# Shaping a minibinder against a metal-dependent transcriptional regulator

The surface that the binder covers is built mostly from helices, with a few loop residues, and mixes aliphatic, aromatic and charged side chains. It belongs to a metal-dependent transcriptional regulator from Bacillota, of which the sequence below may be one domain. All structures and changes in binding are computed, and none has been checked by experiment.

Target sequence: MHQIRDSKENYLEGIYVLQEETGHVRSVDLARHLNLSRASVSNAVKKMEEEGYVIMEKDGELRLTEQGAAIGQMIDERHKTLKDLLMYVGVDEDLAEYDACRMEHAISKETFQILKDYLDKHVPEVLENVE

Starting binder, 87 residues: HPSRRIRRLAREIARNFVRALRQLARADDLEEELEEPGDPRGRRRGRRRSPRELRREIRELREAADASLRRAFRLLRELERLEAESQ

Folding the sequences together gives this model.
């Protein structure tokens, strides 16, 4: 099974997105969403709980702390913005999704803010789907 | 036509941002390769890059990305001037 990158940001983004889409997130849902093994996800969730980003409830449901949600939301916004920018310049949706996943961690916060300010002012149609 | 020029410039700015971000993403991929111990299963002898070669390529990608971002910002200032003149 191909393993997608195990960065904390990918896990927090995944939990954030699944919570928004379904309202209920368990480790198995996260593993399926990220295409990762359940063992890898279990280890990452335990670490993130120790670090104060995630809480595992008694019924096995995952919940983001305020700190975890802030990171998850930030990366989700970055992903959506980069995907829409790629499509704006002519990249098809599937390739844009793949490239956005790789690019979202490579850009500094400062550079992303400059890009977002540019899009908001001059190409607002790119930002219409990022909320 | 001014509106056509403005639209063309906006697209060129976007292309330079995309180019820079692809180069940065590639540099990050190579940096991850540099930090890994050798992969006993996956590295072919004739395709192995030395740490020195990887660091050189990473530097070159980051320099190219910086150049692309500087071009994007220069074009953005030009676009802002054209928009101000169109008011």
């Amino acid at each position: 099974m191909h393993q997608i990158r195990d960065s904390k940001e990918n896990y927090l983004e995944g939990i954030y997105v699944l919570q928004e889409e379904t309202g209920h997130v368990r480790s198995v849902d996260l593993a399926r969403h990220l295409n990762l093994s359940r063992a890898s996800v279990s280890n990452a969730v335990k670490k993130m709980e120790e670090e104060g980003y995630v809480i595992m409830e008694k019924d096995g449901e995952l919940r983001l702390t305020e700190q975890g949600a802030a990171i998850g939301q930030m990366i989700d916004e970055r992903h959506k913005t980069l995907k829409d920018l790629l499509m704006y310049v002519g990249v098809d949706e599937d390739l844009a999704e793949y490239d956005a996943c790789r690019m979202e961690h490579a850009i500094s916060k400062e550079t992303f803010q400059i890009l977002k300010d540019y899009l908001d002012k001059h190409v607002p149609e790119v930002l219409e789907n990022v909320e | 036509h001014p509106s056509r020029r403005i639209r063309r410039l906006a697209r060129e700015i976007a292309r330079n941002f995309v180019r820079a971000l692809r180069q940065l993403a590639r540099a990050d991929d190579l940096e991850e390769e540099l930090e890994e111990p050798g992969d006993p299963r996956g590295r072919r002898r004739g395709r192995r890059r030395s740490p020195r070669e990887l660091r050189r390529e990473i530097r070159e990608l980051r320099e190219a990305a910086d150049a692309s971002l500087r071009r994007a910002f220069r074009l953005l200032r030009e676009l802002e001037r054209l928009e101000a003149e169109s008011q």

Each trial mutates the current lead, meaning the best design so far. Initially this is the starting binder, which has two main helices and no reliably modelled position on the target.

## Trial 1

Against the starting design, Ala10→Phe, Asp28→Glu and Glu83→Gln are predicted to leave a poorer binder. They add an aromatic ring and a longer acid to the first helix and remove a charge from the second. Neither design docks reliably, so contacts cannot explain the decline.

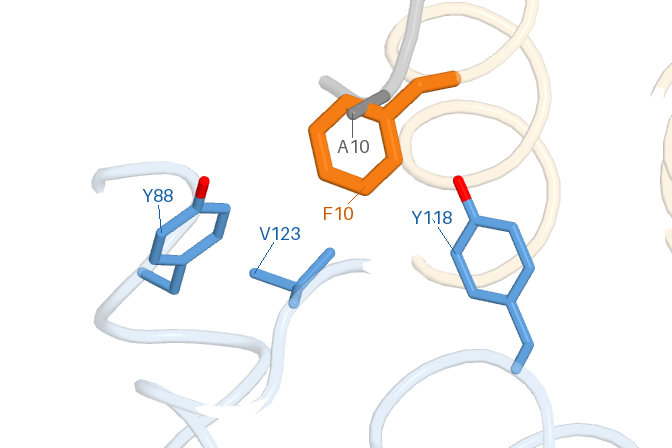
Ala10→Phe with the target's Tyr88, Tyr118 and Val123, showing the old side chain in gray, the new in orange and target residues in blue. Only one of the repeated predictions is pictured each time, with dashes for its possible hydrogen bonds; the description keeps to bonds found in a majority of the models.

## Trial 2

For Ala10→Phe, Ala14→His and Leu79→Val, the prediction in a word is worse. Two rings replace methyl groups one turn apart on the first helix, and the second helix receives a β-branched residue. The binding mode remains unresolved, and the starting design is kept.

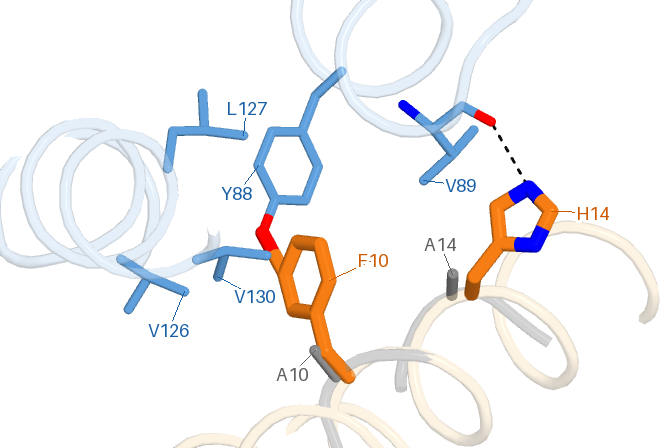
Ala14→His and Ala10→Phe with the target's Tyr88, Val89 and Val126, the old binder laid onto the new pose.

## Trial 3

With Ala10→Val and Phe17→Leu in place, predicted binding falls. Both keep the first helix nonpolar while changing its contour, but without a dependable complex the loss cannot be traced to either.

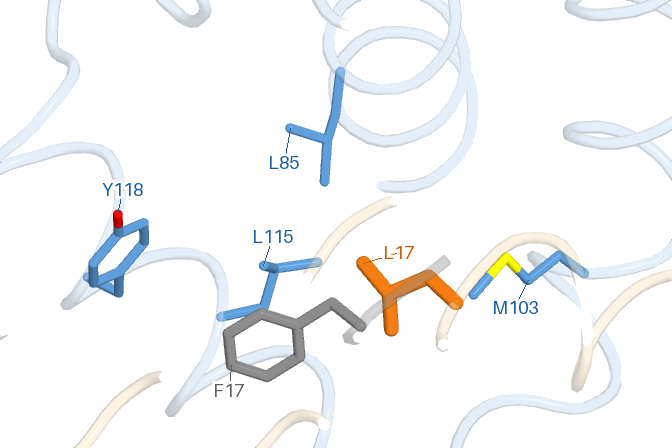
Phe17→Leu with the target's Leu85, Met103, Leu115 and Tyr118.

## Trial 4

Carrying Ile13→Leu and Leu24→Val, the binder is expected to interact more weakly than the current lead. These conservative changes remove β-branching at one first-helix position and introduce it at another. The placement stays uncertain, and both are discarded.

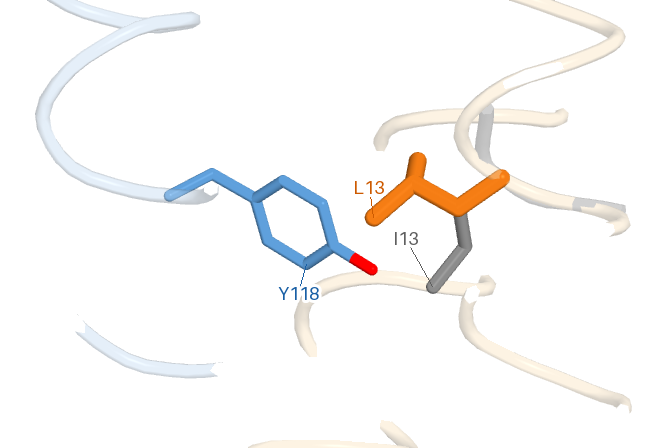
Ile13→Leu with the target's Tyr118.

## Trial 5

Against the current lead, Ile13→Val and Arg22→Tyr are predicted to make a far better binder. A defined complex now appears, with the first helix lying along the target. Val13 rests against the target's Tyr118, while Tyr22 contacts the target's Leu86, Asp99 and Met103 and hydrogen-bonds to Asp99.

Tyrosine plausibly suits this mixed site because its ring covers nonpolar side chains while its hydroxyl reaches the acid. The two mutations cannot be credited separately, and both are carried forward.

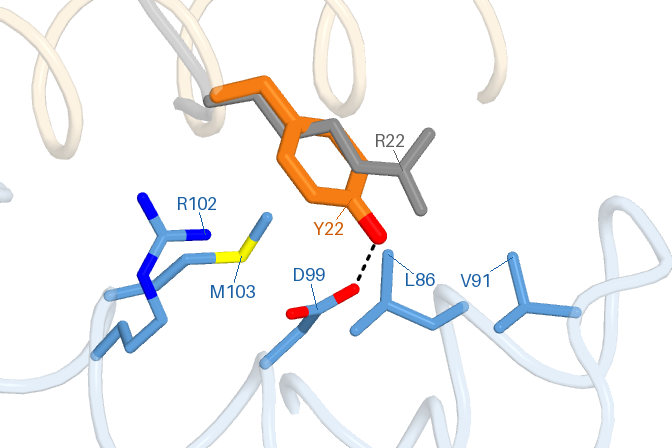
Arg22→Tyr with the target's Leu86, Asp99, Arg102 and Met103.

## Trial 6

Summed up briefly, the prediction for Val13→Arg and Glu32→Gln is much worse. In the lead, Val13 meets the target's Tyr118 and Glu32 only grazes the target's Arg5. The variant no longer docks reliably, perhaps because a long, charged arginine fits poorly where a compact valine sat.

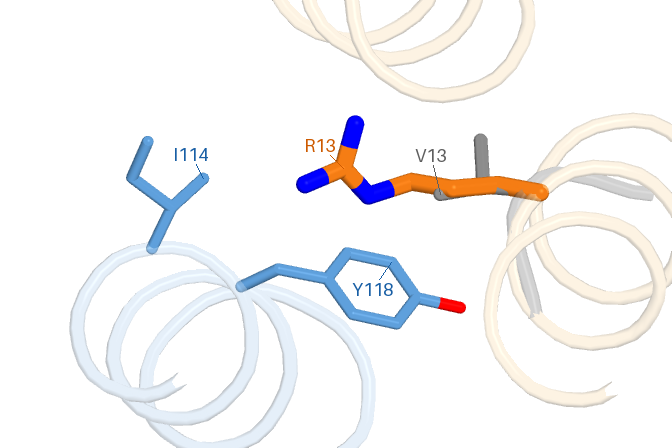
Val13→Arg with the target's Ile114 and Tyr118, the variant laid onto the earlier design's pose.

## Trial 7

With Leu24→Val, Glu32→Ala and Glu80→Pro in place, computed binding falls sharply and the defined complex disappears. Leu24 and Glu32 make only glancing contacts in the lead, with the target's Ala106 and Arg5 respectively, whereas Glu80 lies against the target's His122. Proline is a likely cause, since it lacks the backbone NH that would help sustain the second helix.

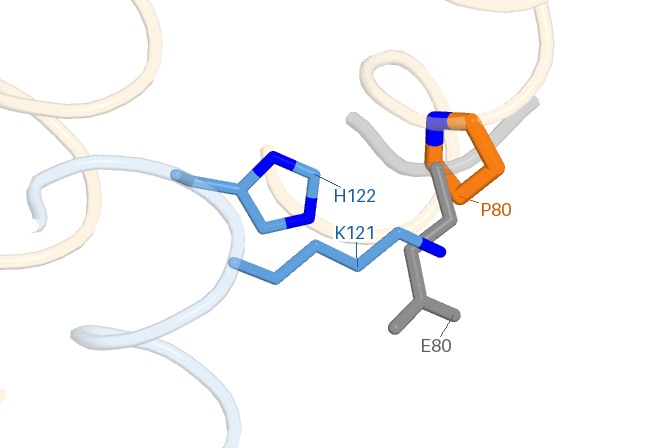
Glu80→Pro with the target's Lys121 and His122.

## Trial 8

Carrying Leu21→Met and Glu80→Thr, the binder forms a predicted interaction far weaker than the current lead's, with no settled orientation. Leu21 had nestled among the target's Leu82, Met103 and Ile107, and Glu80 against the target's His122. Methionine changes the shape of the first contact, and threonine may be too short for the second. Their effects are not separated.

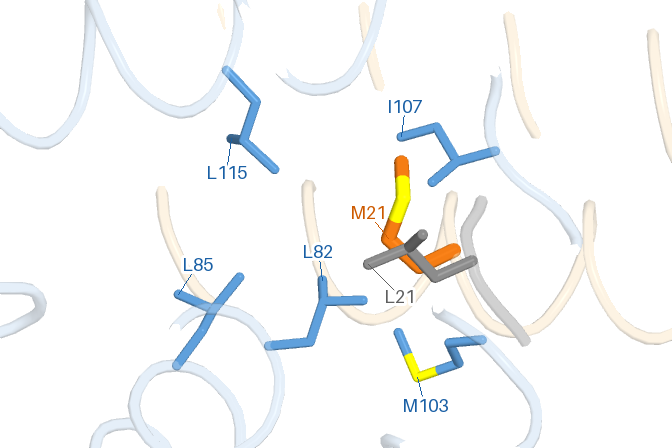
Leu21→Met with the target's Leu82, Met103 and Ile107.

## Trial 9

Against the current lead, Glu32→Lys and Leu79→Phe are predicted to leave a much poorer binder. Lysine reverses a charge near the target's Arg5, and phenylalanine enlarges a side chain touching the target's His122. Repulsion or crowding is conceivable, but the variant yields no trustworthy complex in which to check.

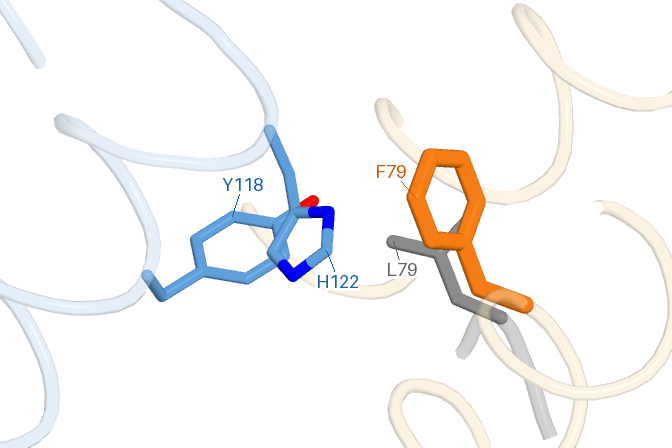
Leu79→Phe with the target's Tyr118 and His122.

## Trial 10

For Ala10→Asn and Asp28→His, the one-word prediction is better. Ala10 offered only a backbone hydrogen bond to the target's Tyr118. Asn10 keeps it and adds side-chain bonds to Tyr118 and the backbone of the target's His122, as befits an amide that can both donate and accept.

Farther along the helix, His28 retains the contact that Asp28 made with the target's Ala106 and hydrogen-bonds to the target's Asp6. The binder's Ala25 also gains contact with the target's Met103, while its Leu69 leaves the target's Thr111. The added polar bonds probably underlie the gain, and both mutations enter the lead.

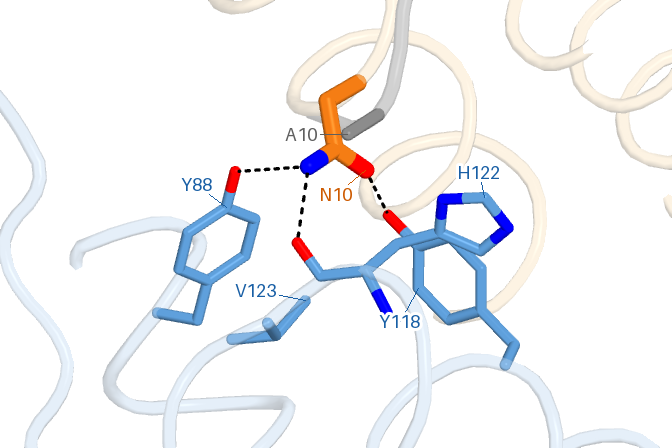
Ala10→Asn with the target's Tyr88, Tyr118, His122 and Val123.

## Trial 11

With Arg11→Glu and Leu21→Trp in place, predicted binding drops steeply and the docking becomes unreliable. Arg11 had hydrogen-bonded to the backbone of the target's Tyr88, a donor role that glutamate cannot fill. Tryptophan may also be too bulky for the space Leu21 occupies among the target's Leu82, Met103 and Leu115.

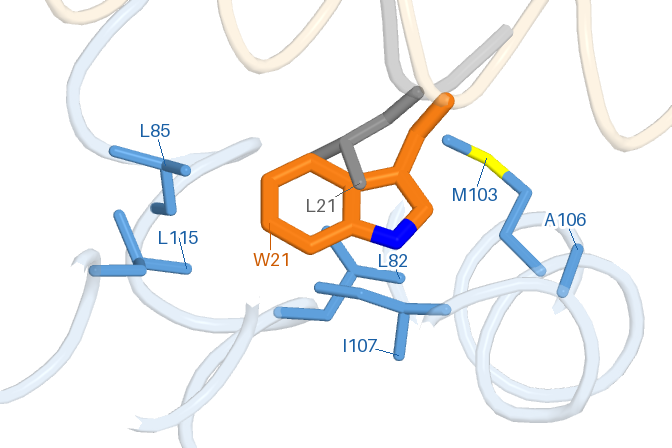
Leu21→Trp with the target's Leu82, Met103 and Leu115.

## Trial 12

Carrying Asn10→Pro, Tyr22→Arg and His28→Glu, the binder is expected to interact far more weakly than the current lead. Three hydrogen-bonding sites change at once, and no clear complex survives. Proline removes the amide serving the target's Tyr118 and His122, arginine replaces the ring against the target's Leu86 and Met103, and glutamate puts an acid where histidine bonded to the target's Asp6. Any of these could be costly.

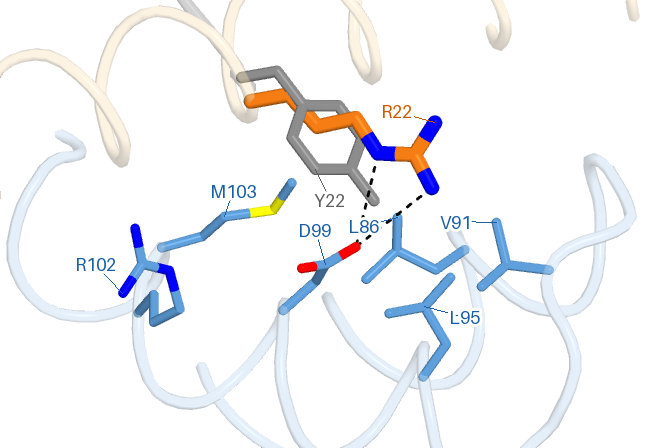
Tyr22→Arg with the target's Leu86, Asp99, Arg102 and Met103.

## Trial 13

Against the current lead, Leu21→Ile, Glu35→Met and Leu76→Ala are predicted to leave a far poorer binder. Ile21 still touches the target's Leu82 and Met103 but trades Leu115 for Ile107, and position 35 has no persistent contact in either form. Ala76 keeps the target's Tyr118 but, unlike leucine, fails to reach His122.

The binder's Glu80 also loses its hydrogen bond to that histidine, although Asn10 gains contact with the target's Val123. A loosened hold on His122 may explain much of the decline.

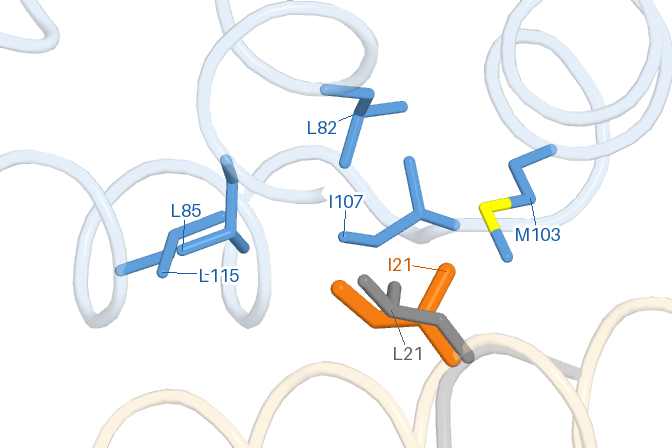
Leu21→Ile with the target's Leu82, Met103, Ile107 and Leu115.

## Trial 14

For Leu21→Asn and His28→Lys, the prediction in a word is neutral, and the lead is kept. Asn21 retains only Met103 of leucine's target partners, giving up Leu82 and Leu115. Lys28 turns the hydrogen bond with the target's Asp6 into a salt bridge and lies against the target's His105 and Ala106, while the binder's Leu69 regains the target's Thr111.

These gains may offset the lost packing. Either way, leucine is not indispensable at position 21, so its replacement need not explain the earlier declines.

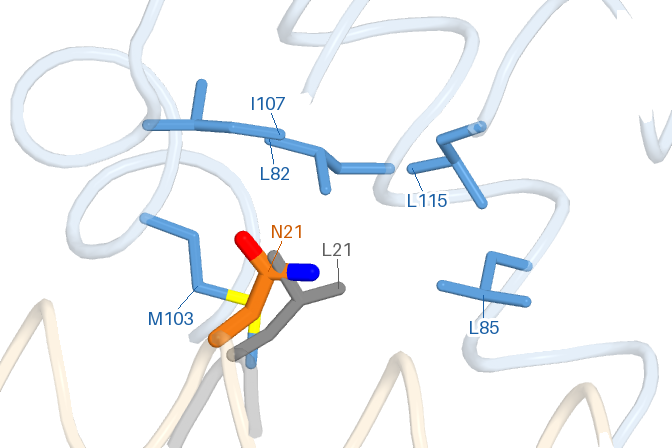
Leu21→Asn with the target's Leu82, Met103 and Leu115.

## Trial 15

With Ala14→Gly, Asp29→Glu and Glu32→Gly in place, predicted binding rises. Position 14 exchanges its contact with the target's Tyr88 for a backbone hydrogen bond to the target's Tyr118, perhaps because removing the methyl group permits a closer approach. Glu29 preserves the salt bridge that aspartate made with the target's Arg102.

Gly32 makes no lasting contact, but it removes a negative charge that lay close to the target's Asp6, which should ease repulsion. All three are carried forward, with their individual shares unknown.

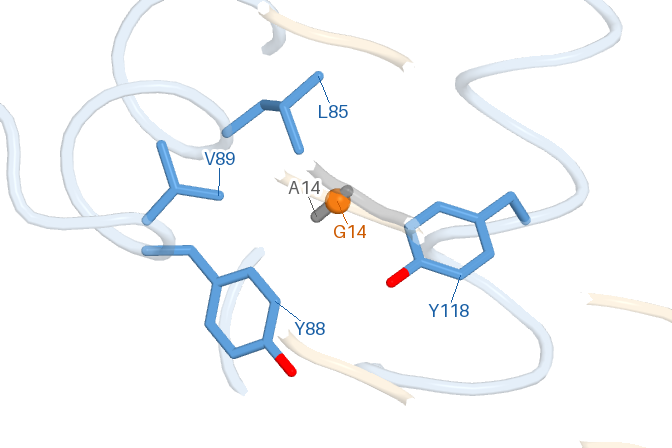
Ala14→Gly with the target's Leu85, Tyr88, Val89 and Tyr118.

## Trial 16

Carrying Ser3→Thr and Gly46→Pro, the binder forms a predicted interaction that roughly matches the current lead's. Position 3 lies near the start of the first helix and position 46 in a loop. Neither engages the target consistently before or after, which fits the neutral result, and neither mutation is adopted.

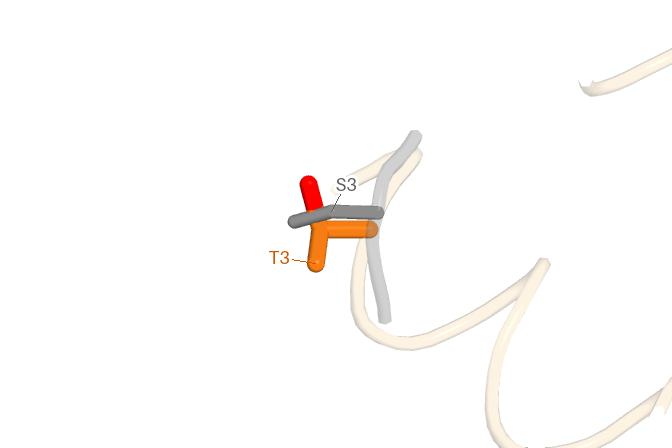
Ser3→Thr, with no target residue close enough to be drawn.

## Trial 17

Against the current lead, Val13→Tyr and Glu83→Leu are predicted to leave a much poorer binder. Tyr13 still meets the target's Tyr118, but Leu83 merely brushes the target's His122, to which glutamate had hydrogen-bonded.

On the first helix, Asn10 loses its bond to the His122 backbone, Gly14 its bond to Tyr118, and Arg11 its packing against the target's Tyr88. The larger residue at position 13 may be wedging this stretch away from the target.

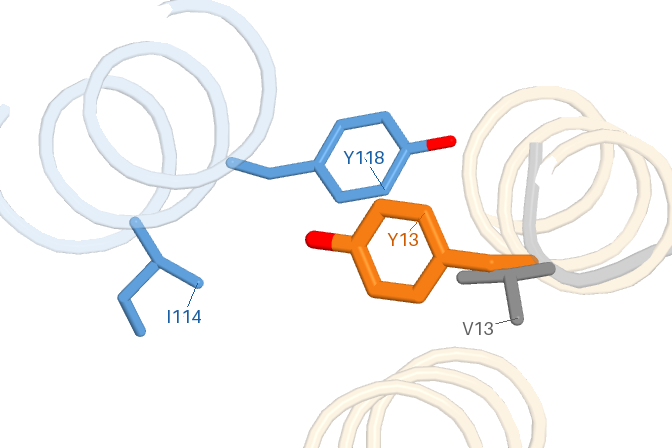
Val13→Tyr with the target's Ile114 and Tyr118.

## Trial 18

For Arg15→Glu, Glu31→Gln and Glu60→Arg, the one-word prediction is worse. Arg15 lay against the target's Val89, which Glu15 no longer holds, while positions 31 and 60 have no sustained contact in either design.

The binder's Arg11 also loses its hydrogen bond and packing with the target's Tyr88, and Phe17 leaves the target's Ile114. New contacts from Leu21 and Leu69 to the target's Ile107 and Thr111, respectively, apparently fail to compensate. Position 15 is the likeliest source, though it is not isolated.

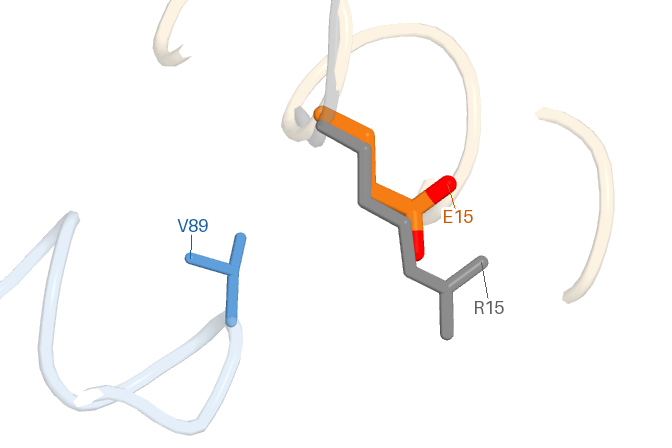
Arg15→Glu with the target's Val89.

## What the predictions favor

The best design comes from trial 15. It has a confidently modelled interface and is predicted to bind far better than the start, carrying Ala10→Asn, Ile13→Val, Ala14→Gly, Arg22→Tyr, Asp28→His, Asp29→Glu and Glu32→Gly.

Final sequence: HPSRRIRRLNREVGRNFVRALYQLARAHELEGELEEPGDPRGRRRGRRRSPRELRREIRELREAADASLRRAFRLLRELERLEAESQ

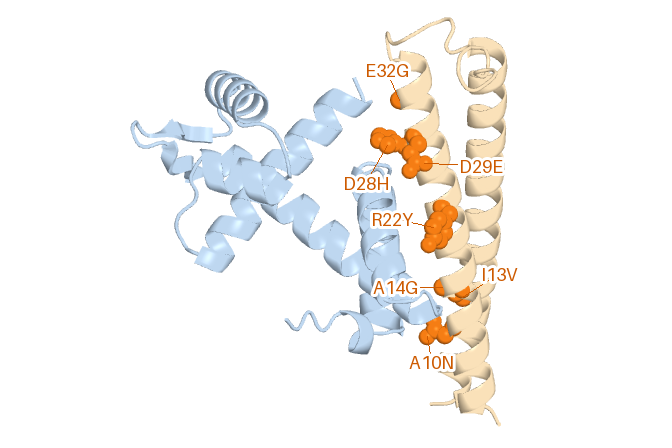
The whole final complex, with the target in pale blue, the binder in pale orange and side chains that differ from the start as orange spheres.

Although no mutation is tested alone, the predictions favor a first helix with a nonpolar center and polar contacts on either side. Phe17, Val18, Leu21 and Ala25 cover the target patch that includes Leu82, Leu85, Leu86, Met103, Ile114 and Leu115, and Tyr22 adds both a ring and a hydrogen bond to the target's Asp99.

Around the target's Tyr118, the preference is for an amide at binder position 10 and small residues at 13 and 14, with arginines at 11 and 15 meeting the target's Tyr88 and Val89. At the other end, position 28 suits histidine, or possibly lysine, facing the target's Asp6, and position 29 an acid facing the target's Arg102. On the second helix, Phe73 covers the target's Ile114, while Leu76, Leu79, Glu80 and Glu83 surround the target's His122 with packing and hydrogen bonds.

The models argue against bulky residues at binder position 13, tryptophan at 21, prolines in the contacting helices, acids at 11 or 15 or beside the target's Asp6, and changes that strip the target's His122 of its partners.